# A nanobody against a Sphingobium Arm DNA-binding domain

The nanobody covers one face of a helix in an Arm DNA-binding domain-containing protein from Sphingobium. This surface presents two glutamates and a lysine among small hydrophobic residues, with strands and loops alongside.

Target sequence: MSLTIIEIKNAKPQASDYRLADSQGLFLHVTPAGGKVWRYRYRVGPREKTLTLGKYPELGLVAAREAHYEARKLVLEGKDPALEKQMICPHRVARLVC

Starting nanobody: QVQLVESGGGLVQAGGSLRLSCAVSGRTLSDYAMGWFRQAPGKEREFVATIGASYGTALYADSVKGRFTISRDTAKNMVFLQMNSLKIEDTALYYCAVRRLGLFFRYYDEAAYIYWGQGTQVTVSS

Computed backbone of the complex, before any changes:
């Protein structure tokens, strides 16, 4: 059902990309080169989108679930987490700019 | 709308400990992620620690890892920073801050944080 730390650590690269599902659209994407990337598959209206949350092991299972919770909460509120990423204020000199 | 009040700063000898507190009002912690930043005189403000909204996942700057612990009390709407084995280099004004959800990948970047406290001074002497 849900992923375990052992499954993630033992996931070996294969000839083609594959996915290990956790829950609610969160999965670990394993590449032939051996990269392990957390992604979140979700819908915005009729469109299906996939958001990259971070790379394993820099982002472990618990942290990936935390990032997933945040993105999913935005989706449930009718927002697109990919667009929220792009609306971050680029300046910190004067908070009034934002 | 959202107000943050830090407390617990002060003067402490190197090797000592302090516990900082941040009281959050206006919204519940379940709607936001929290972080601590610090700014030493003449330097840019830098990331210290963050704690996630749901699972309480904590991440730290390398310079404080193993010495500082971030935690929260959701019922009291408070966040804490336990600072152990303090060094002179930890002397700074410490800020708690609130981050928008969905920006976890940039937890270290102050640009992701929307509400800030006034800061509490921590001074570490030899």
């Amino acid at each position: 059902m849900s992923l375990t730390i052992i499954e993630i650590k033992n996931a070996k690269p294969q000839a083609s990309d594959y996915r290990l599902a956790d829950s609610q659209g969160l999965f670990l994407h394993v590449t032939p080169a051996g990269g392990k990337v957390w992604r979140y598959r979700y819908r915005v209206g009729p469109r299906e989108k996939t958001l990259t949350l971070g790379k394993y092991p820099e982002l472990g299972l618990v942290a990936a679930r935390e990032a997933h919770y945040e993105a999913r909460k935005l989706v449930l509120e009718g927002k697109d987490p990919a667009l929220e990423k792009q609306m971050i204020c680029p300046h910190r000199v004067a908070r009034l700019v934002c | 709308q959202v107000q943050l009040v830090e407390s617990g700063g002060g003067l402490v000898q190197a090797g000592g400990s302090l516990r900082l507190s941040c009281a959050v009002s206006g919204r519940t912690l379940s709607d936001y992620a929290m972080g601590w930043f610090r700014q030493a005189p003449g330097k840019e403000r830098e990331f210290v620690a963050t704690i996630g909204a749901s699972y309480g996942t904590a991440l730290y700057a390398d310079s404080v890892k193993g010495r500082f612990t971030i935690s929260r009390d959701t019922a009291k709407n408070m966040v804490f920073l336990q600072m152990n084995s303090l060094k002179i280099e930890d002397t700074a004004l410490y800020y708690c801050a609130v981050r928008r959800l969905g920006l976890f990948f940039r937890y270290y970047d102050e640009a992701a944080y929307i509400y800030w406290g006034q800061g509490t001074q921590v001074t570490v002497s030899s």

All structures and binding effects here are computed estimates, untested by experiment. Numbering runs sequentially along each chain, without an antibody scheme. Each candidate carries substitutions in the parent, the best nanobody so far, and is compared with it.

## The loops along the target helix

Binder Tyr55 rests against target Arg65 and Glu66, with a backbone hydrogen bond to the latter. True or false: Y55F changes binding very little?

Prediction: True, and the parent stays. Phenylalanine keeps these contacts, so the hydroxyl appears dispensable.

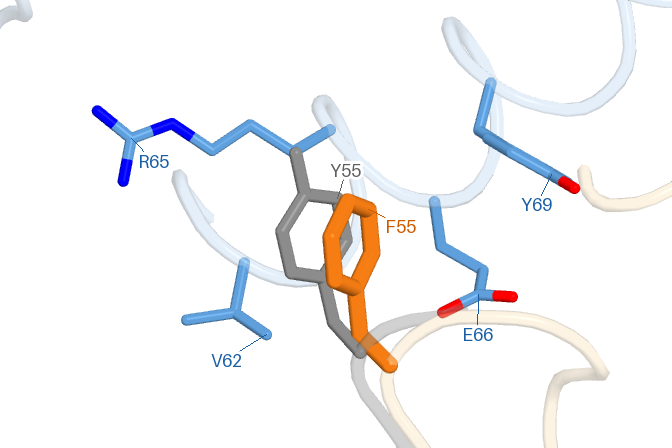
Y55F, with the old side chain gray, the new one orange, and target Val62, Arg65, Glu66 and Tyr69 blue. Throughout, dashed lines are the polar contacts of just the one model drawn; the discussion ignores those that don't recur across predictions.

Consider L101R, replacing a leucine that lies against target Glu70 and Lys73. Does it raise, lower or preserve binding?

Prediction: It preserves binding and is not kept. Arginine forms a salt bridge with target Glu77 but approaches Lys79, so attraction and repulsion may cancel.

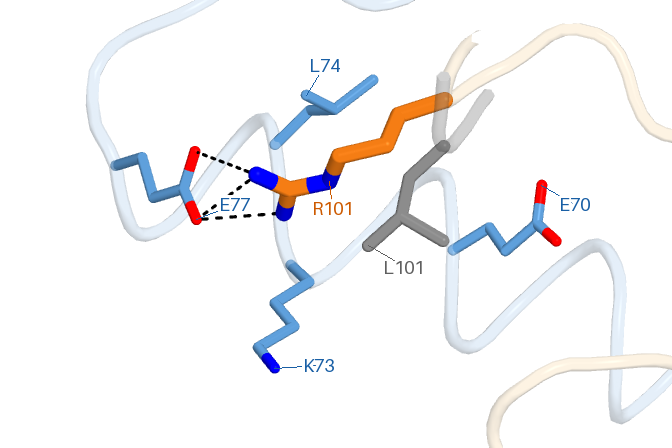
L101R beside target Glu70, Lys73, Leu74 and Glu77.

Binder Ala33 grazes target Glu70, which binder Leu101 also touches. Is A33S/L101M positive, negative or null for affinity?

Prediction: Null, most likely, so the parent stays. Serine hydrogen-bonds to Glu70 and methionine keeps leucine's contacts. The pose shifts and binder Asp31 loses its salt bridge to target Lys73, perhaps offsetting the gains.

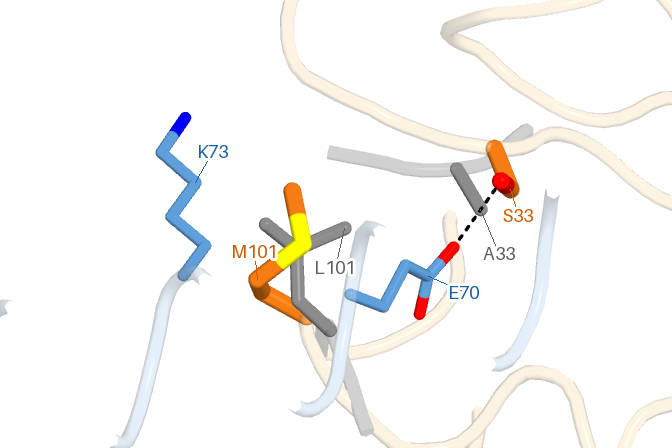
A33S/L101M with target Glu70 and Lys73.

Binder Ser54 touches target Tyr69 and makes a backbone hydrogen bond to Glu66. Does S54R enhance binding?

Prediction: Yes, greatly, and this becomes the parent. Arginine keeps the same partners while the pose shifts. Binder Thr57 gains a backbone bond to target Glu66 and binder Phe105 meets target Leu53, although other CDR3 packing is lost. The benefit may come from this reseating, since the local contacts do not explain it.

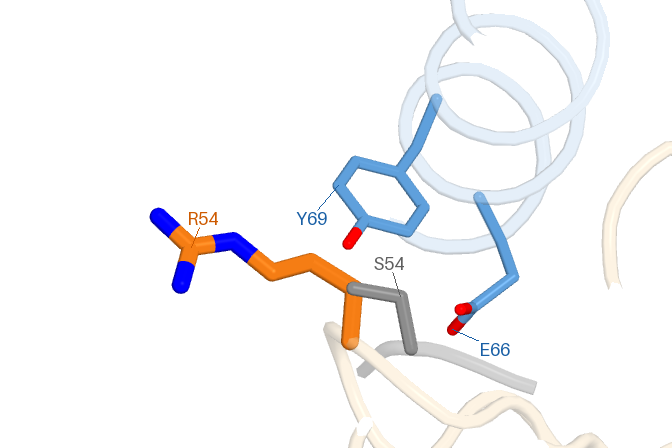
S54R next to target Glu66 and Tyr69.

## The Glu66 site and the flank of CDR3

Binder Glu110 has no lasting target contact in this parent. True or false: E110P makes little difference to binding?

Prediction: True, and it is not adopted. Proline also finds no steady partner, consistent with a peripheral position.

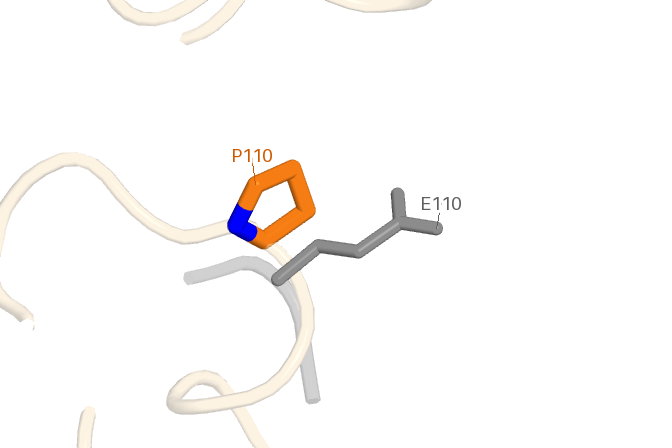
E110P, with no target residue near enough to draw.

Consider A53F/A111D. Binder Ala53 makes a backbone hydrogen bond to target Glu66, while binder Ala111 has no regular partner. Does binding rise, fall or hold?

Prediction: It falls, and the parent stays. Phenylalanine keeps the bond and reaches target Tyr69, while aspartate brushes target Ile88. The pose shifts and binder Thr57 loses its backbone bond to Glu66, a possible cause.

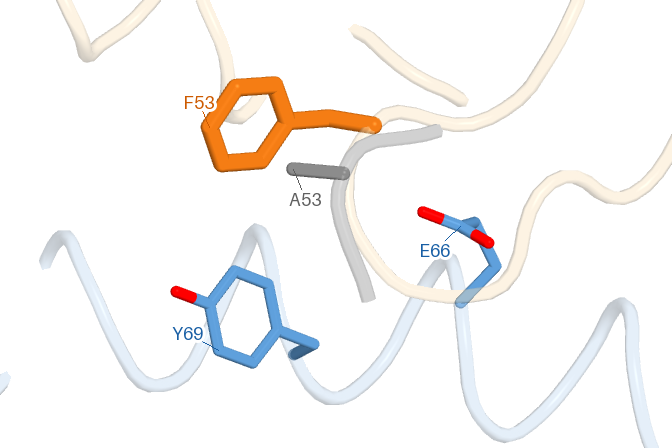
A53F from this pair, with target Glu66 and Tyr69.

How does A53F alone, at that same Glu66-bonded alanine, rate for affinity: positive, negative or null?

Prediction: Most likely strongly negative, so it is dropped. No reliable binding arrangement emerges. The ring may be too bulky where CDR2 approaches the helix, which would also fit the preceding result.

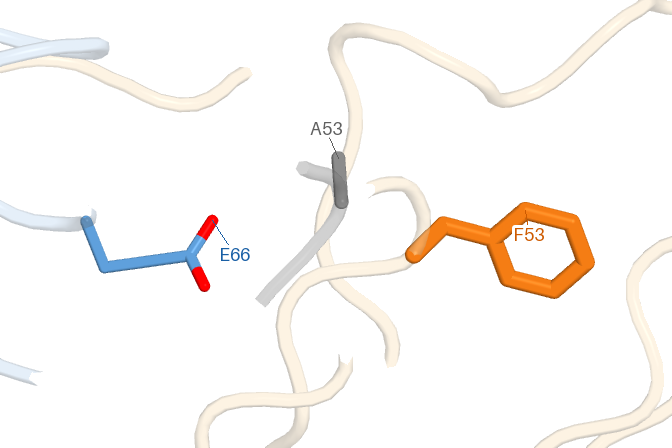
A53F overlaid on the parent's pose, near target Glu66.

Binder Arg54 contacts target Glu66 and Tyr69, and binder Gly102 makes a backbone hydrogen bond to target Glu70. Does R54I/G102R enhance binding?

Prediction: No, binding is greatly diminished, and the parent stays. The nanobody cannot be placed with confidence. Losing the helpful arginine, crowding the glycine site, or both could be responsible.

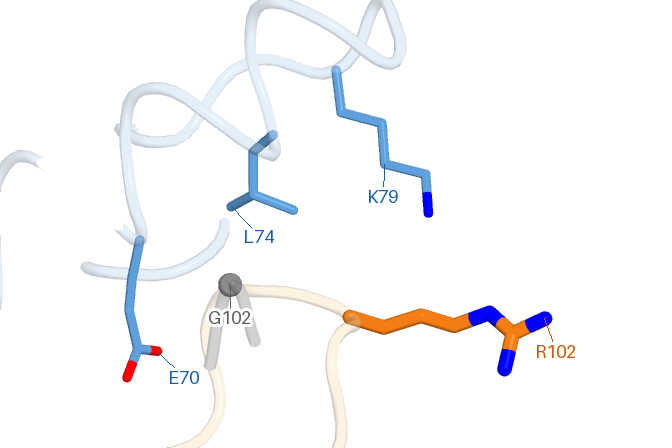
G102R overlaid on the parent's pose, with target Glu70, Leu74 and Lys79.

Binder Ala111 lacks a steady target partner. True or false: A111D alone barely changes binding?

Prediction: True, so the parent is unchanged. Aspartate makes no lasting contact either, further implicating A53F in the earlier pair.

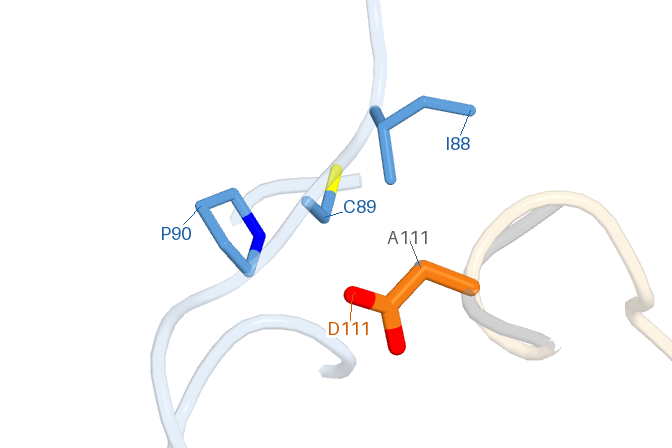
A111D near target Ile88, Cys89 and Pro90, with the parent overlaid on the new pose.

Consider Y55E, which removes the ring lying against target Arg65 and Glu66. Does it raise, lower or preserve binding?

Prediction: It lowers binding sharply and is discarded. No convincing pose remains. Since phenylalanine is tolerated here, the likely costs are lost ring packing and a negative charge beside Glu66.

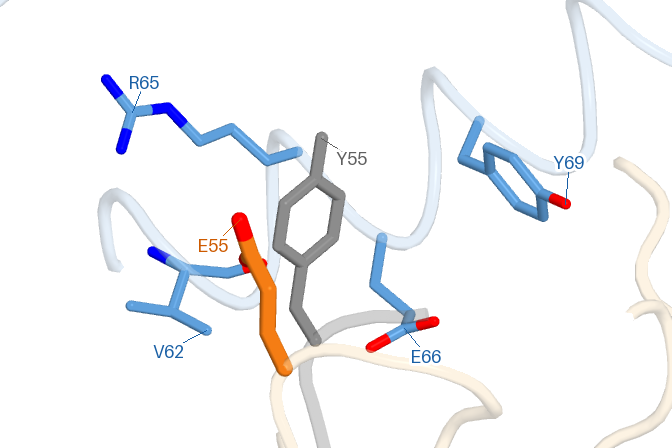
Y55E overlaid on the parent's pose, with target Val62, Arg65, Glu66 and Tyr69.

## Around Glu70 and the neighboring loops

Binder Ala33 grazes target Glu70, and binder Leu101 lies against target Tyr69, Glu70 and Lys73. Is A33G/L101P positive, negative or null for affinity?

Prediction: Positive, most likely, and both substitutions carry forward. Glycine has no steady contact and proline only brushes target Leu74, but the pose shifts. Binder Ala53 gains a backbone bond to Glu70, and binder Leu59 and Phe104 settle against target Ala63. Smaller residues and a stiffer loop may improve the fit, though neither substitution can be credited alone.

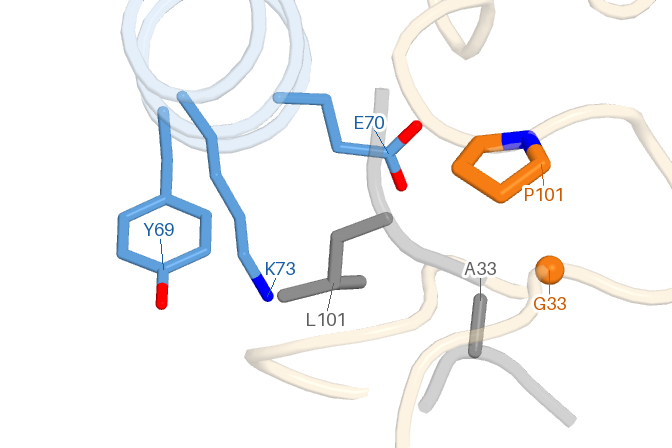
A33G/L101P with target Tyr69, Glu70 and Lys73.

Binder Arg100 skims target Glu84, and binder Leu103 makes a backbone hydrogen bond to target Glu70. Is binding enhanced by R100P/L103M?

Prediction: No, it is much diminished, and the parent stays. Proline has no stable partner, while methionine keeps the bond and touches Glu84. However, Glu70 loses its salt bridge with binder Arg99 and its bond with binder Ala53. Consecutive prolines may distort the loop, but the two substitutions are not tested separately.

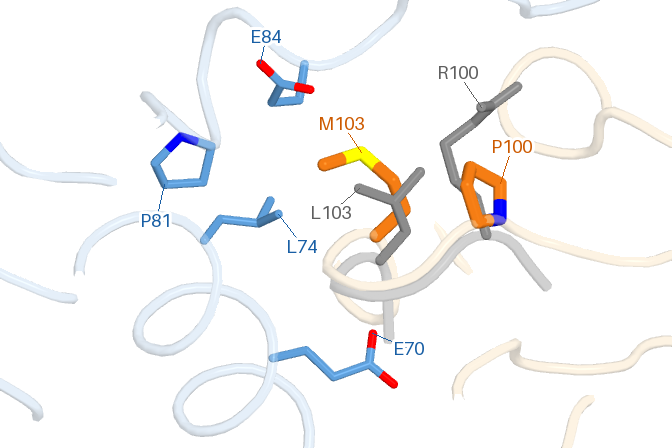
R100P/L103M with target Glu70, Leu74, Pro81 and Glu84.

Binder Phe104 nestles among target Ala63, Glu66, Ala67 and Glu70, while binder Ala111 now grazes target Ile88. True or false: F104Y/A111D changes binding very little?

Prediction: False. Binding improves, making this the parent. Tyrosine keeps the ring's contacts and the backbone bond to Glu70, and aspartate lightly touches target Lys85 and Gln86. A111D's neutrality in an earlier parent points tentatively to tyrosine, but the contacts offer no clear explanation.

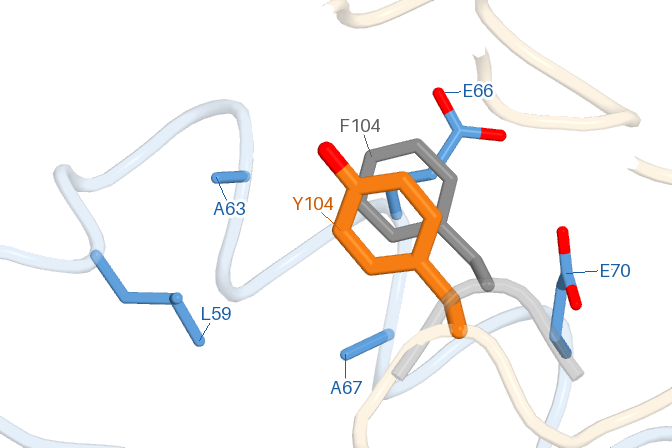
F104Y among target Leu59, Ala63, Glu66, Ala67 and Glu70.

Consider L103F/Y104D. Binder Leu103 touches target Glu84, binder Tyr104 covers the helix, and both make backbone bonds to target Glu70. Does binding rise, fall or hold?

Prediction: It falls steeply, and the pair is dropped. No dependable pose emerges. Replacing a ring with an acid between two glutamates is a plausible cause, though the bulkier phenylalanine may contribute.

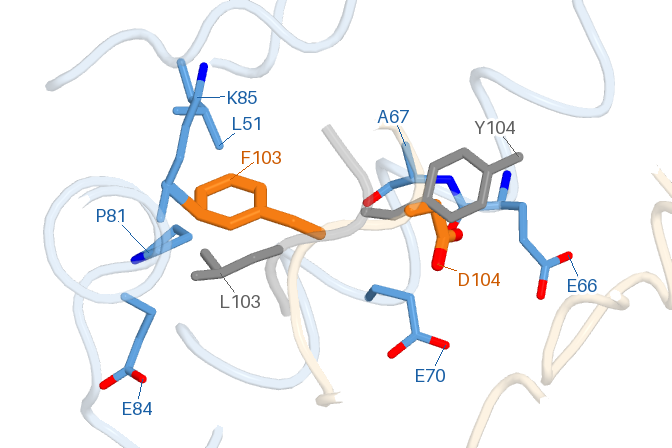
L103F/Y104D with target residues including Glu66, Ala67, Glu70 and Glu84.

Binder Asp31 forms a salt bridge with target Lys73, and binder Tyr107 just reaches target Leu59. Is D31V/Y107K positive, negative or null for affinity?

Prediction: Strongly negative, most likely, so the parent stays. The bound arrangement becomes uncertain. Valine cannot form the salt bridge, but A33S/L101M loses it without an overall penalty, so that loss may not be the whole explanation.

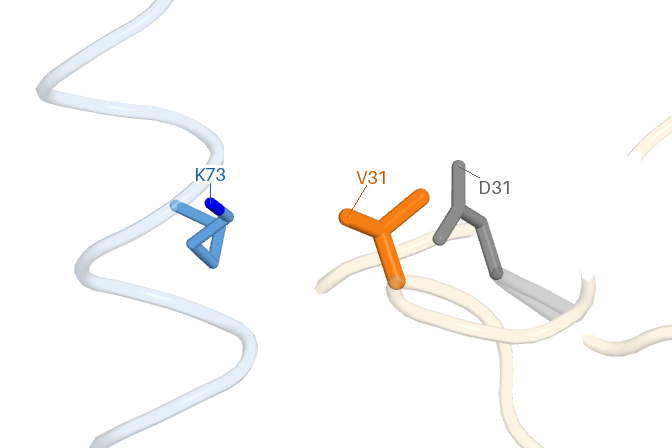
D31V beside target Lys73.

Binder Ile114 makes glancing contact with target Gln86. Does I114L enhance binding?

Prediction: No, binding is essentially unaltered, and the parent stays. Leucine merely brushes target Ile88, suggesting that this edge accepts either shape.

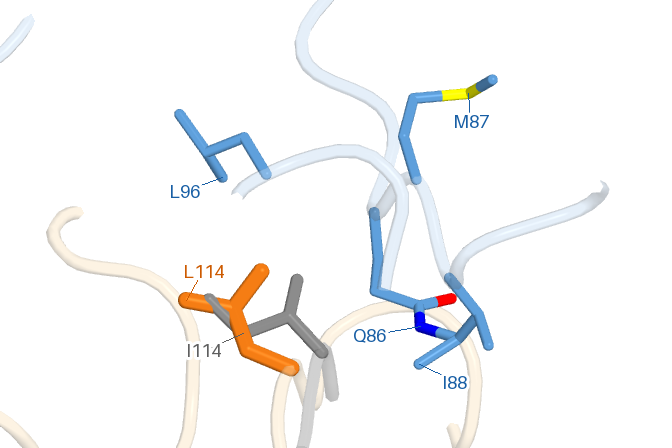
I114L near target Gln86, Met87, Ile88 and Leu96.

## The whole interface

The best design carries A33G/S54R/L101P/F104Y/A111D. It is predicted to bind far better than the starting nanobody, with a confidently modeled interface.

Final nanobody: QVQLVESGGGLVQAGGSLRLSCAVSGRTLSDYGMGWFRQAPGKEREFVATIGARYGTALYADSVKGRFTISRDTAKNMVFLQMNSLKIEDTALYYCAVRRPGLYFRYYDEDAYIYWGQGTQVTVSS

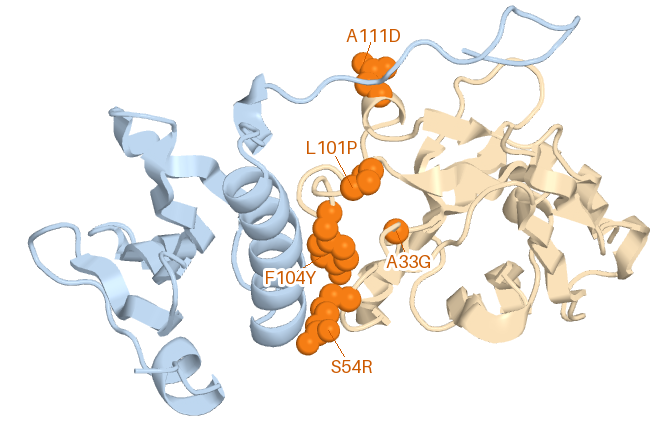
The final complex, with the target pale blue, the binder pale orange and side chains that differ from the start as orange spheres.

The predictions favor a binder that surrounds target Glu66 and Glu70 with backbone hydrogen bonds. Binder residues 53 to 57 hold Glu66, while binder Ala53, Gly102 and Leu103 hold Glu70, joined by a salt bridge from Arg99. Around this center, binder Asp31 pairs with target Lys73, and binder Phe105 covers the hydrophobic target residues Leu51, Leu53 and Pro81.

On the binder, they favor a small side chain at 53, arginine at 54, aromatic rings at 55 and 104, and glycine at 33 together with proline at 101. Single substitutions at 110, 111 and 114 matter little. They disfavor bulk at 53 and an acid at 55 and, on evidence from pairs only, an acid at 104, arginine at 102 and proline at 100. An added side-chain contact appears to be worth less than keeping both loops seated on the two glutamates.